# A nanobody against a Nocardioidaceae L,D-transpeptidase domain protein

The nanobody covers a surface made mostly of β-strands, with adjoining loops, on an L,D-transpeptidase catalytic domain-containing protein from Nocardioidaceae. Structures and binding changes alike come from computed predictions of each variant, not from measurement.

Target sequence: MSGTTSLPPDSGEGRRIVFSEGQQRVWLVDDAGKVVRTYLVSGSLTDNLFEGTYEVFSRSRHAIGIDDSGTMEYFVRFTHGTGGAAIGFHTIPVDDGKPVQTRAELGTPQSHGCIRQARRDAIALWDFAPVGTTVVVTA

Starting nanobody: EVQLVESGGGLVQAGGSLRLSCAASGSISRIETMGWYRQAPGKQRVVVASISNDGVKFYSNSVKGRFTISRDNAKNTVYLQMNSLKPEDTAVYYCWLLDIRDRAYWGQGTQVTVSS

Numbering runs sequentially along each chain, without an antibody scheme. At the start, binder F58 lies against target E55, F57, V131 and G132, and binder W96 against target F57 and H80. Binder D102 forms a salt bridge with target R77, while binder E32 and T33 hydrogen-bond to target S60 and S58. Each design is compared with the reference, the best design up to that point. Replacements are always in the binder.

Design 1. Bottom line on F58E/I100V/D102W: greatly improved predicted binding. In CDR3, W102 gives up the aspartate's salt bridge, packs against target A63, F75 and R77, and hydrogen-bonds to the backbone of target I64. Its main chain also pairs with that of target A86. In CDR2, E58 trades the phenylalanine's broad packing for a salt bridge to target R59, keeping contact with V131. Binder V100 only grazes target I66.

The pose shifts: binder V47 gains contacts with target E55 and V131, and binder L98 with target R77, while binder E32, T33 and Y37 lose their original hydrogen bonds. Burying a large ring and pairing opposite charges are both plausible gains, but neither is isolated. All three replacements enter the reference.

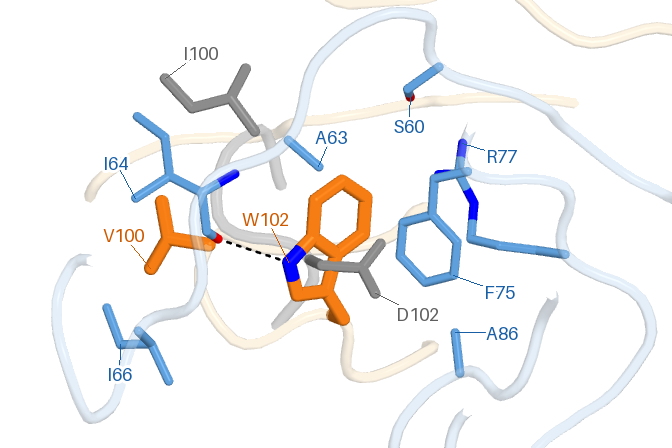
D102W and I100V near target A63, I64, I66, F75, R77 and A86, with old side chains gray, new ones orange and target residues blue. These views use one predicted model apiece and draw its polar contacts as dashes; the text follows the consensus of the predictions, so the two can differ.

Design 2. Quick pass on T33R/Y59N/R101P: seems to hurt predicted binding badly. The model cannot place this variant reliably. In the reference, binder T33 sits close to target S58, S60 and R77, binder Y59 brushes target V131, and binder R101 rests on target I66. An arginine beside target R77 could be repelled, and proline could distort CDR3, but the causes cannot be separated.

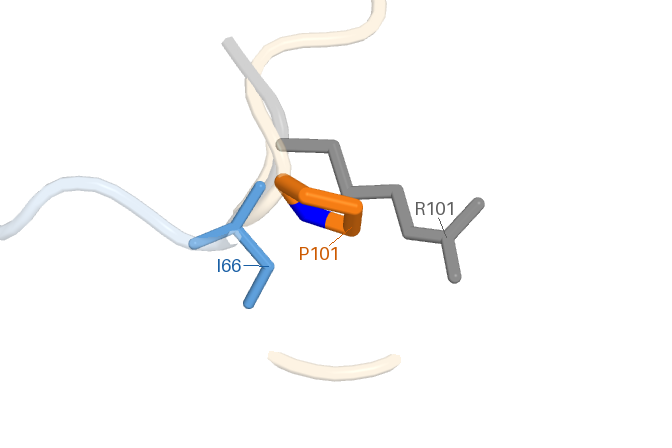
R101P beside target I66, with the variant laid onto the reference pose.

Design 3. Model output for Y59I: severely impaired binding to the target. No dependable pose emerges. Binder Y59, in CDR2, has only a marginal contact with target V131, too little to explain the loss. A β-branched side chain may disturb the nanobody's own structure next to its E58.

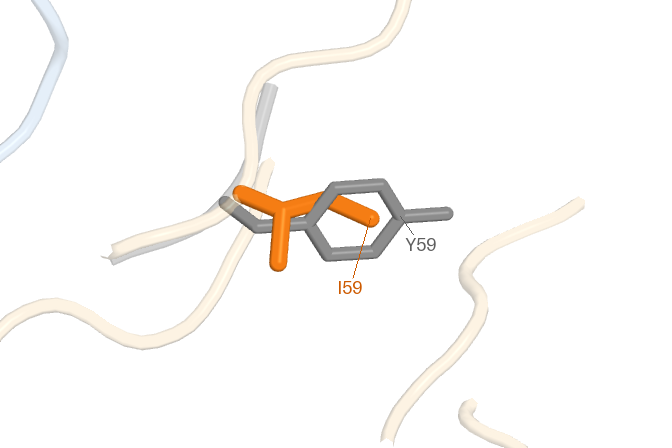
Y59I, with no target residue close enough to be drawn.

Design 4. Bottom line on W96F: much poorer predicted binding. Binder W96, at the base of CDR3, packs against target F57 in the reference, and with phenylalanine the docking becomes uncertain. Aromatic character alone is evidently insufficient. The larger indole may be needed to fill the space or brace the loop.

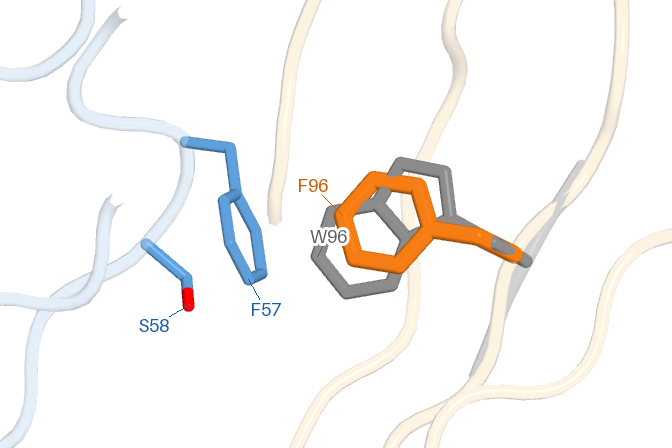
W96F beside target F57 and S58.

Design 5. Quick pass on Y59H: seems binding-neutral in the prediction. Histidine loses the tyrosine's faint contact with target V131 at no clear cost. Since isoleucine fares so badly here, a flat ring may matter more for the binder's local shape than for touching the target. The reference keeps Y59.

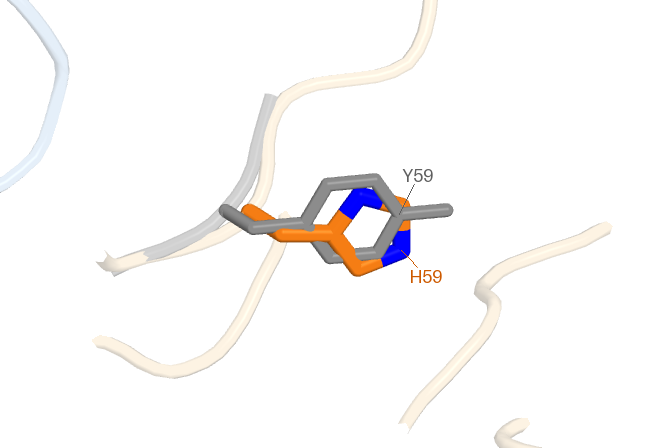
Y59H, with no target residue near enough to appear.

Design 6. Model output for S52T: improved binding to the target. Binder S52, in CDR2, has no consistent target contact, whereas threonine just reaches target R59 and S60. The new contact is light, so the extra methyl group may also help by steadying the loop. T52 joins the reference.

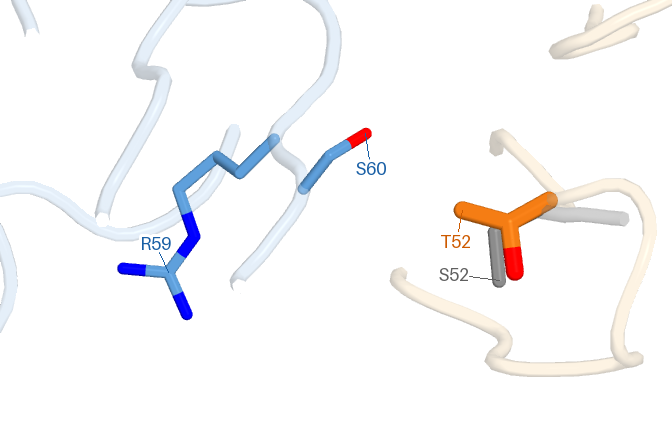
S52T beside target R59 and S60.

Design 7. Bottom line on T33P: improved predicted binding. In the current reference, binder T33 in CDR1 hydrogen-bonds to target R77. Proline gives up that bond and lies lightly against target S58 and R77, while binder W96 gains packing on target S58. A compact, rigid residue may let the surfaces settle together, apparently outweighing the lost bond. P33 is carried forward.

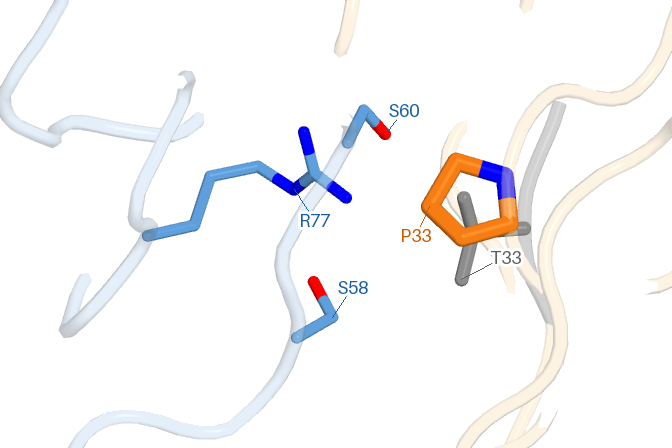
T33P beside target S58, S60 and R77.

Design 8. Quick pass on P33K: seems to hurt predicted binding severely. The variant has no reliable placement. Lysine puts a long, positive side chain where proline sits next to target S58 and R77. Crowding, repulsion from the arginine and lost loop rigidity are all possible causes.

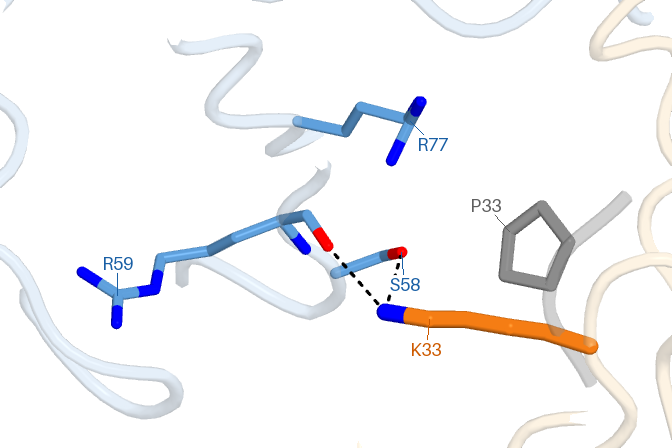
P33K near target S58, R59 and R77.

Design 9. Model output for P33Q/W102Y/R103H: greatly impaired binding to the target. The complex is no longer predicted with confidence. The design removes both the CDR1 proline and the tryptophan lying on target A63, F75 and R77, and tyrosine may not reproduce the indole's fit. Binder R103 only skims target G84 and A85 in the reference. No one replacement can be blamed.

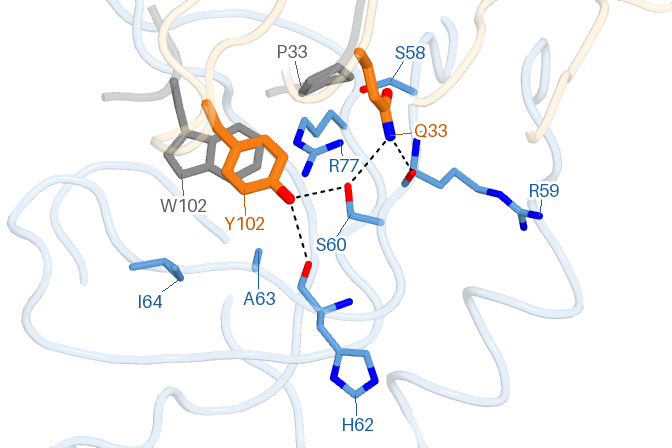
W102Y and P33Q near target S58, R59, S60, A63, I64 and R77.

Design 10. Bottom line on S50F: poorer predicted binding. Binder S50, in CDR2, packs against target S58, and phenylalanine extends that contact to target R59 and V131. Binder E58 gains a hydrogen bond to the backbone of target V131, but binder R101 comes off target I66. The ring may wedge this side of the interface and disturb CDR3, so added contact need not mean a better fit.

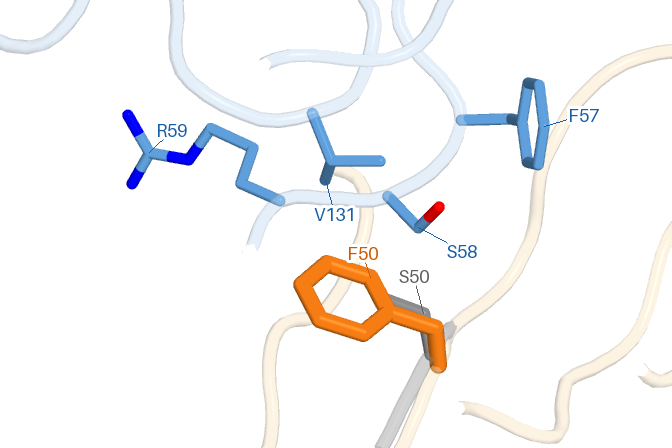
S50F among target F57, S58, R59 and V131.

Design 11. Quick pass on P33L/E58T/R101E: seems to hurt predicted binding heavily. No trustworthy pose is found. Threonine cannot keep the salt bridge from binder E58 to target R59, leucine adds bulk at position 33, and glutamate reverses the charge of the residue resting on target I66. Any of these could contribute.

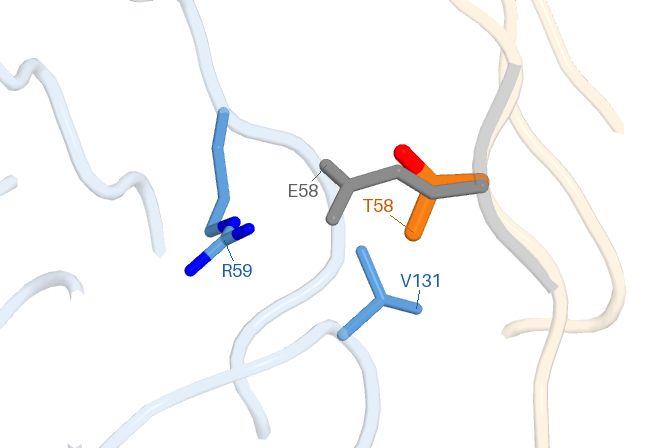
E58T near target R59 and V131, with the variant laid onto the reference pose.

Design 12. Model output for E58K/R101F/R103H: strongly impaired binding to the target. The binder's position is left unresolved. Lysine would face target R59 with a like charge in place of a salt bridge. That is a plausible cause, although the simultaneous loss of both CDR3 arginines prevents a firm assignment.

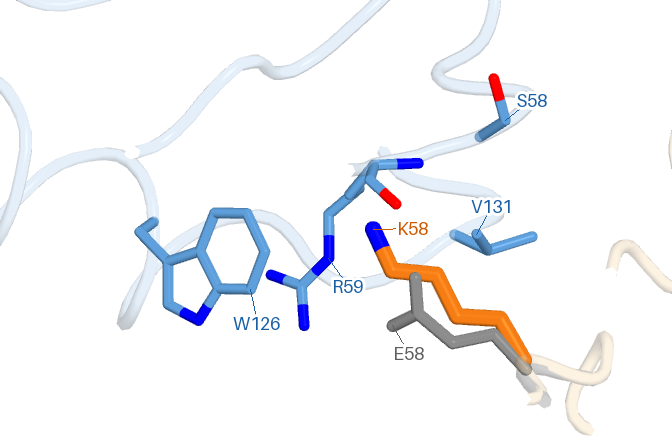
E58K near target S58, R59, W126 and V131, with the variant laid onto the reference pose.

Design 13. Bottom line on W96E: far poorer predicted binding. Glutamate hydrogen-bonds to target H80, but the tryptophan's packing on target F57 and S58 disappears, and binder W106 loses its contact with target H80. A polar bond appears to be a poor exchange for that buried surface. Together with W96F, this suggests a need for a large ring.

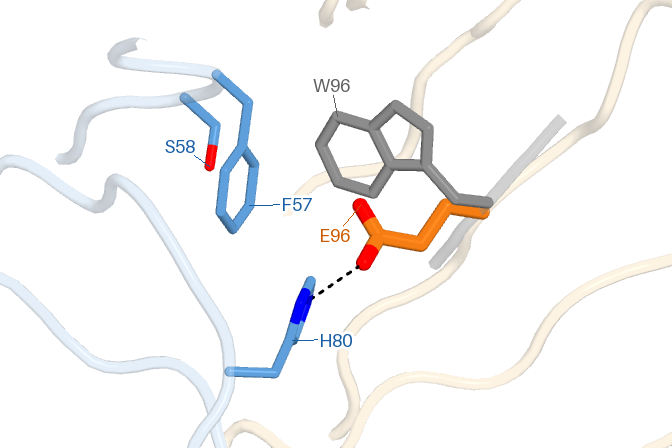
W96E near target F57, S58 and H80.

Design 14. Quick pass on T52S: seems to hurt predicted binding. This undoes the replacement from design 6, now with P33 present. Serine and threonine both graze target R59 and S60, so the contacts do not explain the difference. Both comparisons favor threonine, perhaps through its effect on CDR2 shape.

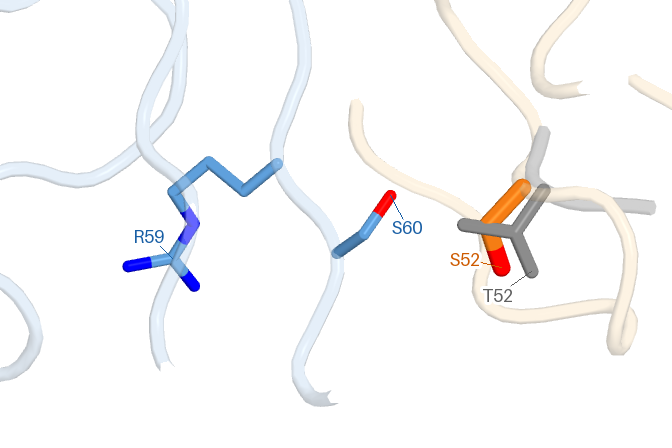
T52S next to target R59 and S60.

Design 15. Model output for T52D/E58Y/A104I: impaired binding to the target. Binder Y58 still packs on target R59 and V131, but without a salt bridge. Binder D52 lightly touches target R59, S60 and R61, and binder N53 gains hydrogen bonds to target S60 and the backbone of H62. In CDR3, I104 adds contact with target F57 while keeping alanine's contacts with H80 and G84, but binder L98 leaves target A86. The gains apparently do not offset the losses, though no replacement is isolated.

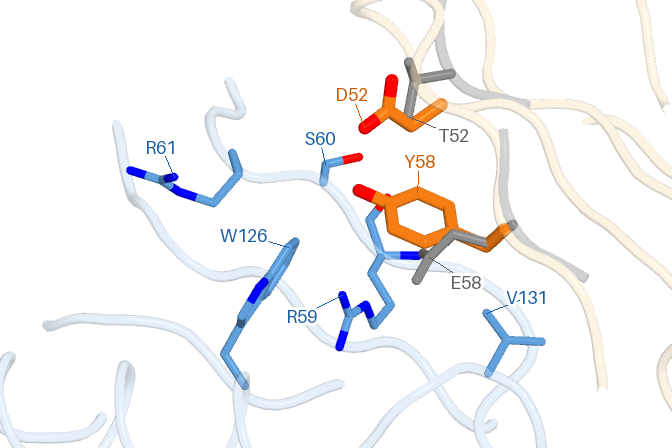
E58Y and T52D near target R59, S60, R61, W126 and V131.

Design 16. Bottom line on E58F/W102E/A104S: much poorer predicted binding. The model settles on no convincing arrangement. Positions 58 and 102 return to roughly their starting chemistry, removing the charge partner for target R59 and the ring on target A63, F75 and R77. This fits the gain in design 1, but serine also changes the binder residue lying against target H80.

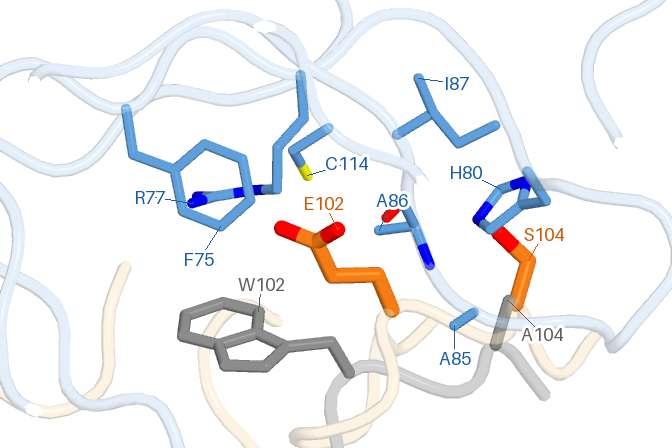
W102E and A104S near target F75, R77, H80, A85 and A86, with the variant laid onto the reference pose.

Design 17. Quick pass on E58W/R101H/R103S: seems to hurt predicted binding badly. The docking is again uncertain. Tryptophan brings bulk but no negative charge to target R59 and V131. Binder R101, which packs on target I66, and binder R103 change too, so the loss may arise in either loop.

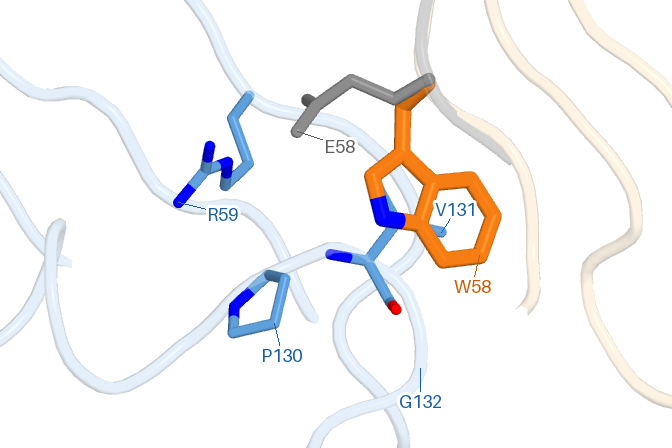
E58W near target R59, P130, V131 and G132, with the variant laid onto the reference pose.

Design 18. Model output for R30S: essentially unaltered binding to the target. Neither arginine nor serine at this CDR1 position makes a lasting target contact, which probably explains the tolerance. The reference keeps R30.

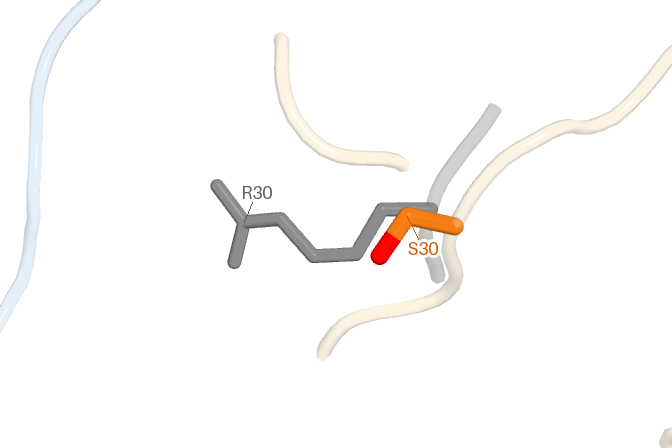
R30S, with no target residue within drawing range.

The best design overall is design 7, which carries T33P/S52T/F58E/I100V/D102W. Its interface is modelled with confidence, and its predicted binding is far better than that of the starting nanobody.

Final sequence: EVQLVESGGGLVQAGGSLRLSCAASGSISRIEPMGWYRQAPGKQRVVVASITNDGVKEYSNSVKGRFTISRDNAKNTVYLQMNSLKPEDTAVYYCWLLDVRWRAYWGQGTQVTVSS

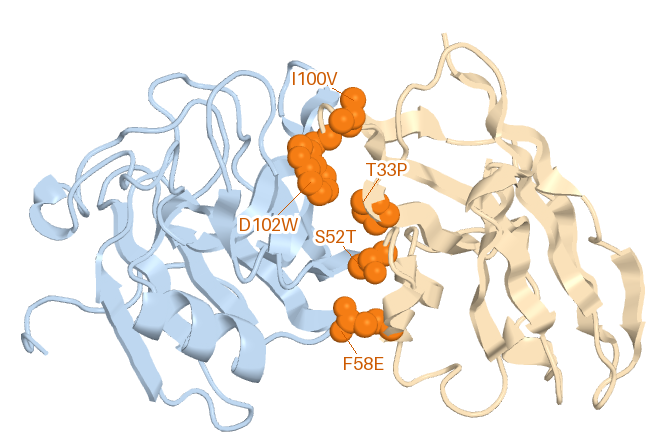
The whole final complex, with the target pale blue, the binder pale orange and side chains that differ from the start shown as orange spheres.

The predictions favor a binder that covers this surface with large rings and hydrophobic side chains, supported by main-chain hydrogen bonds. Tryptophan at binder position 96, on target F57 and S58, has the most direct support, since both single replacements cost heavily. Binder W102 on target A63, F75 and R77 and binder E58 against target R59 also appear to carry the interface, although they only ever change alongside other residues. Around them, binder V47 meets target E55, F57 and V131, and binder L98 meets target F57, R77 and A86. Binder R101 rests on target I66, and binder A104 and W106 on target H80.

Near target S58 to S60, the predictions favor compact binder residues: proline at 33, serine at 50 and threonine at 52. Binder position 59 accepts tyrosine or histidine, and position 30 tolerates serine. The choices to avoid are a smaller or charged residue at 96, a bulky ring at 50, isoleucine at 59 and lysine at 33. Other long side chains at 33, and loss of the acid at 58 or the tryptophan at 102, also look unfavorable, on the weaker evidence of combined replacements.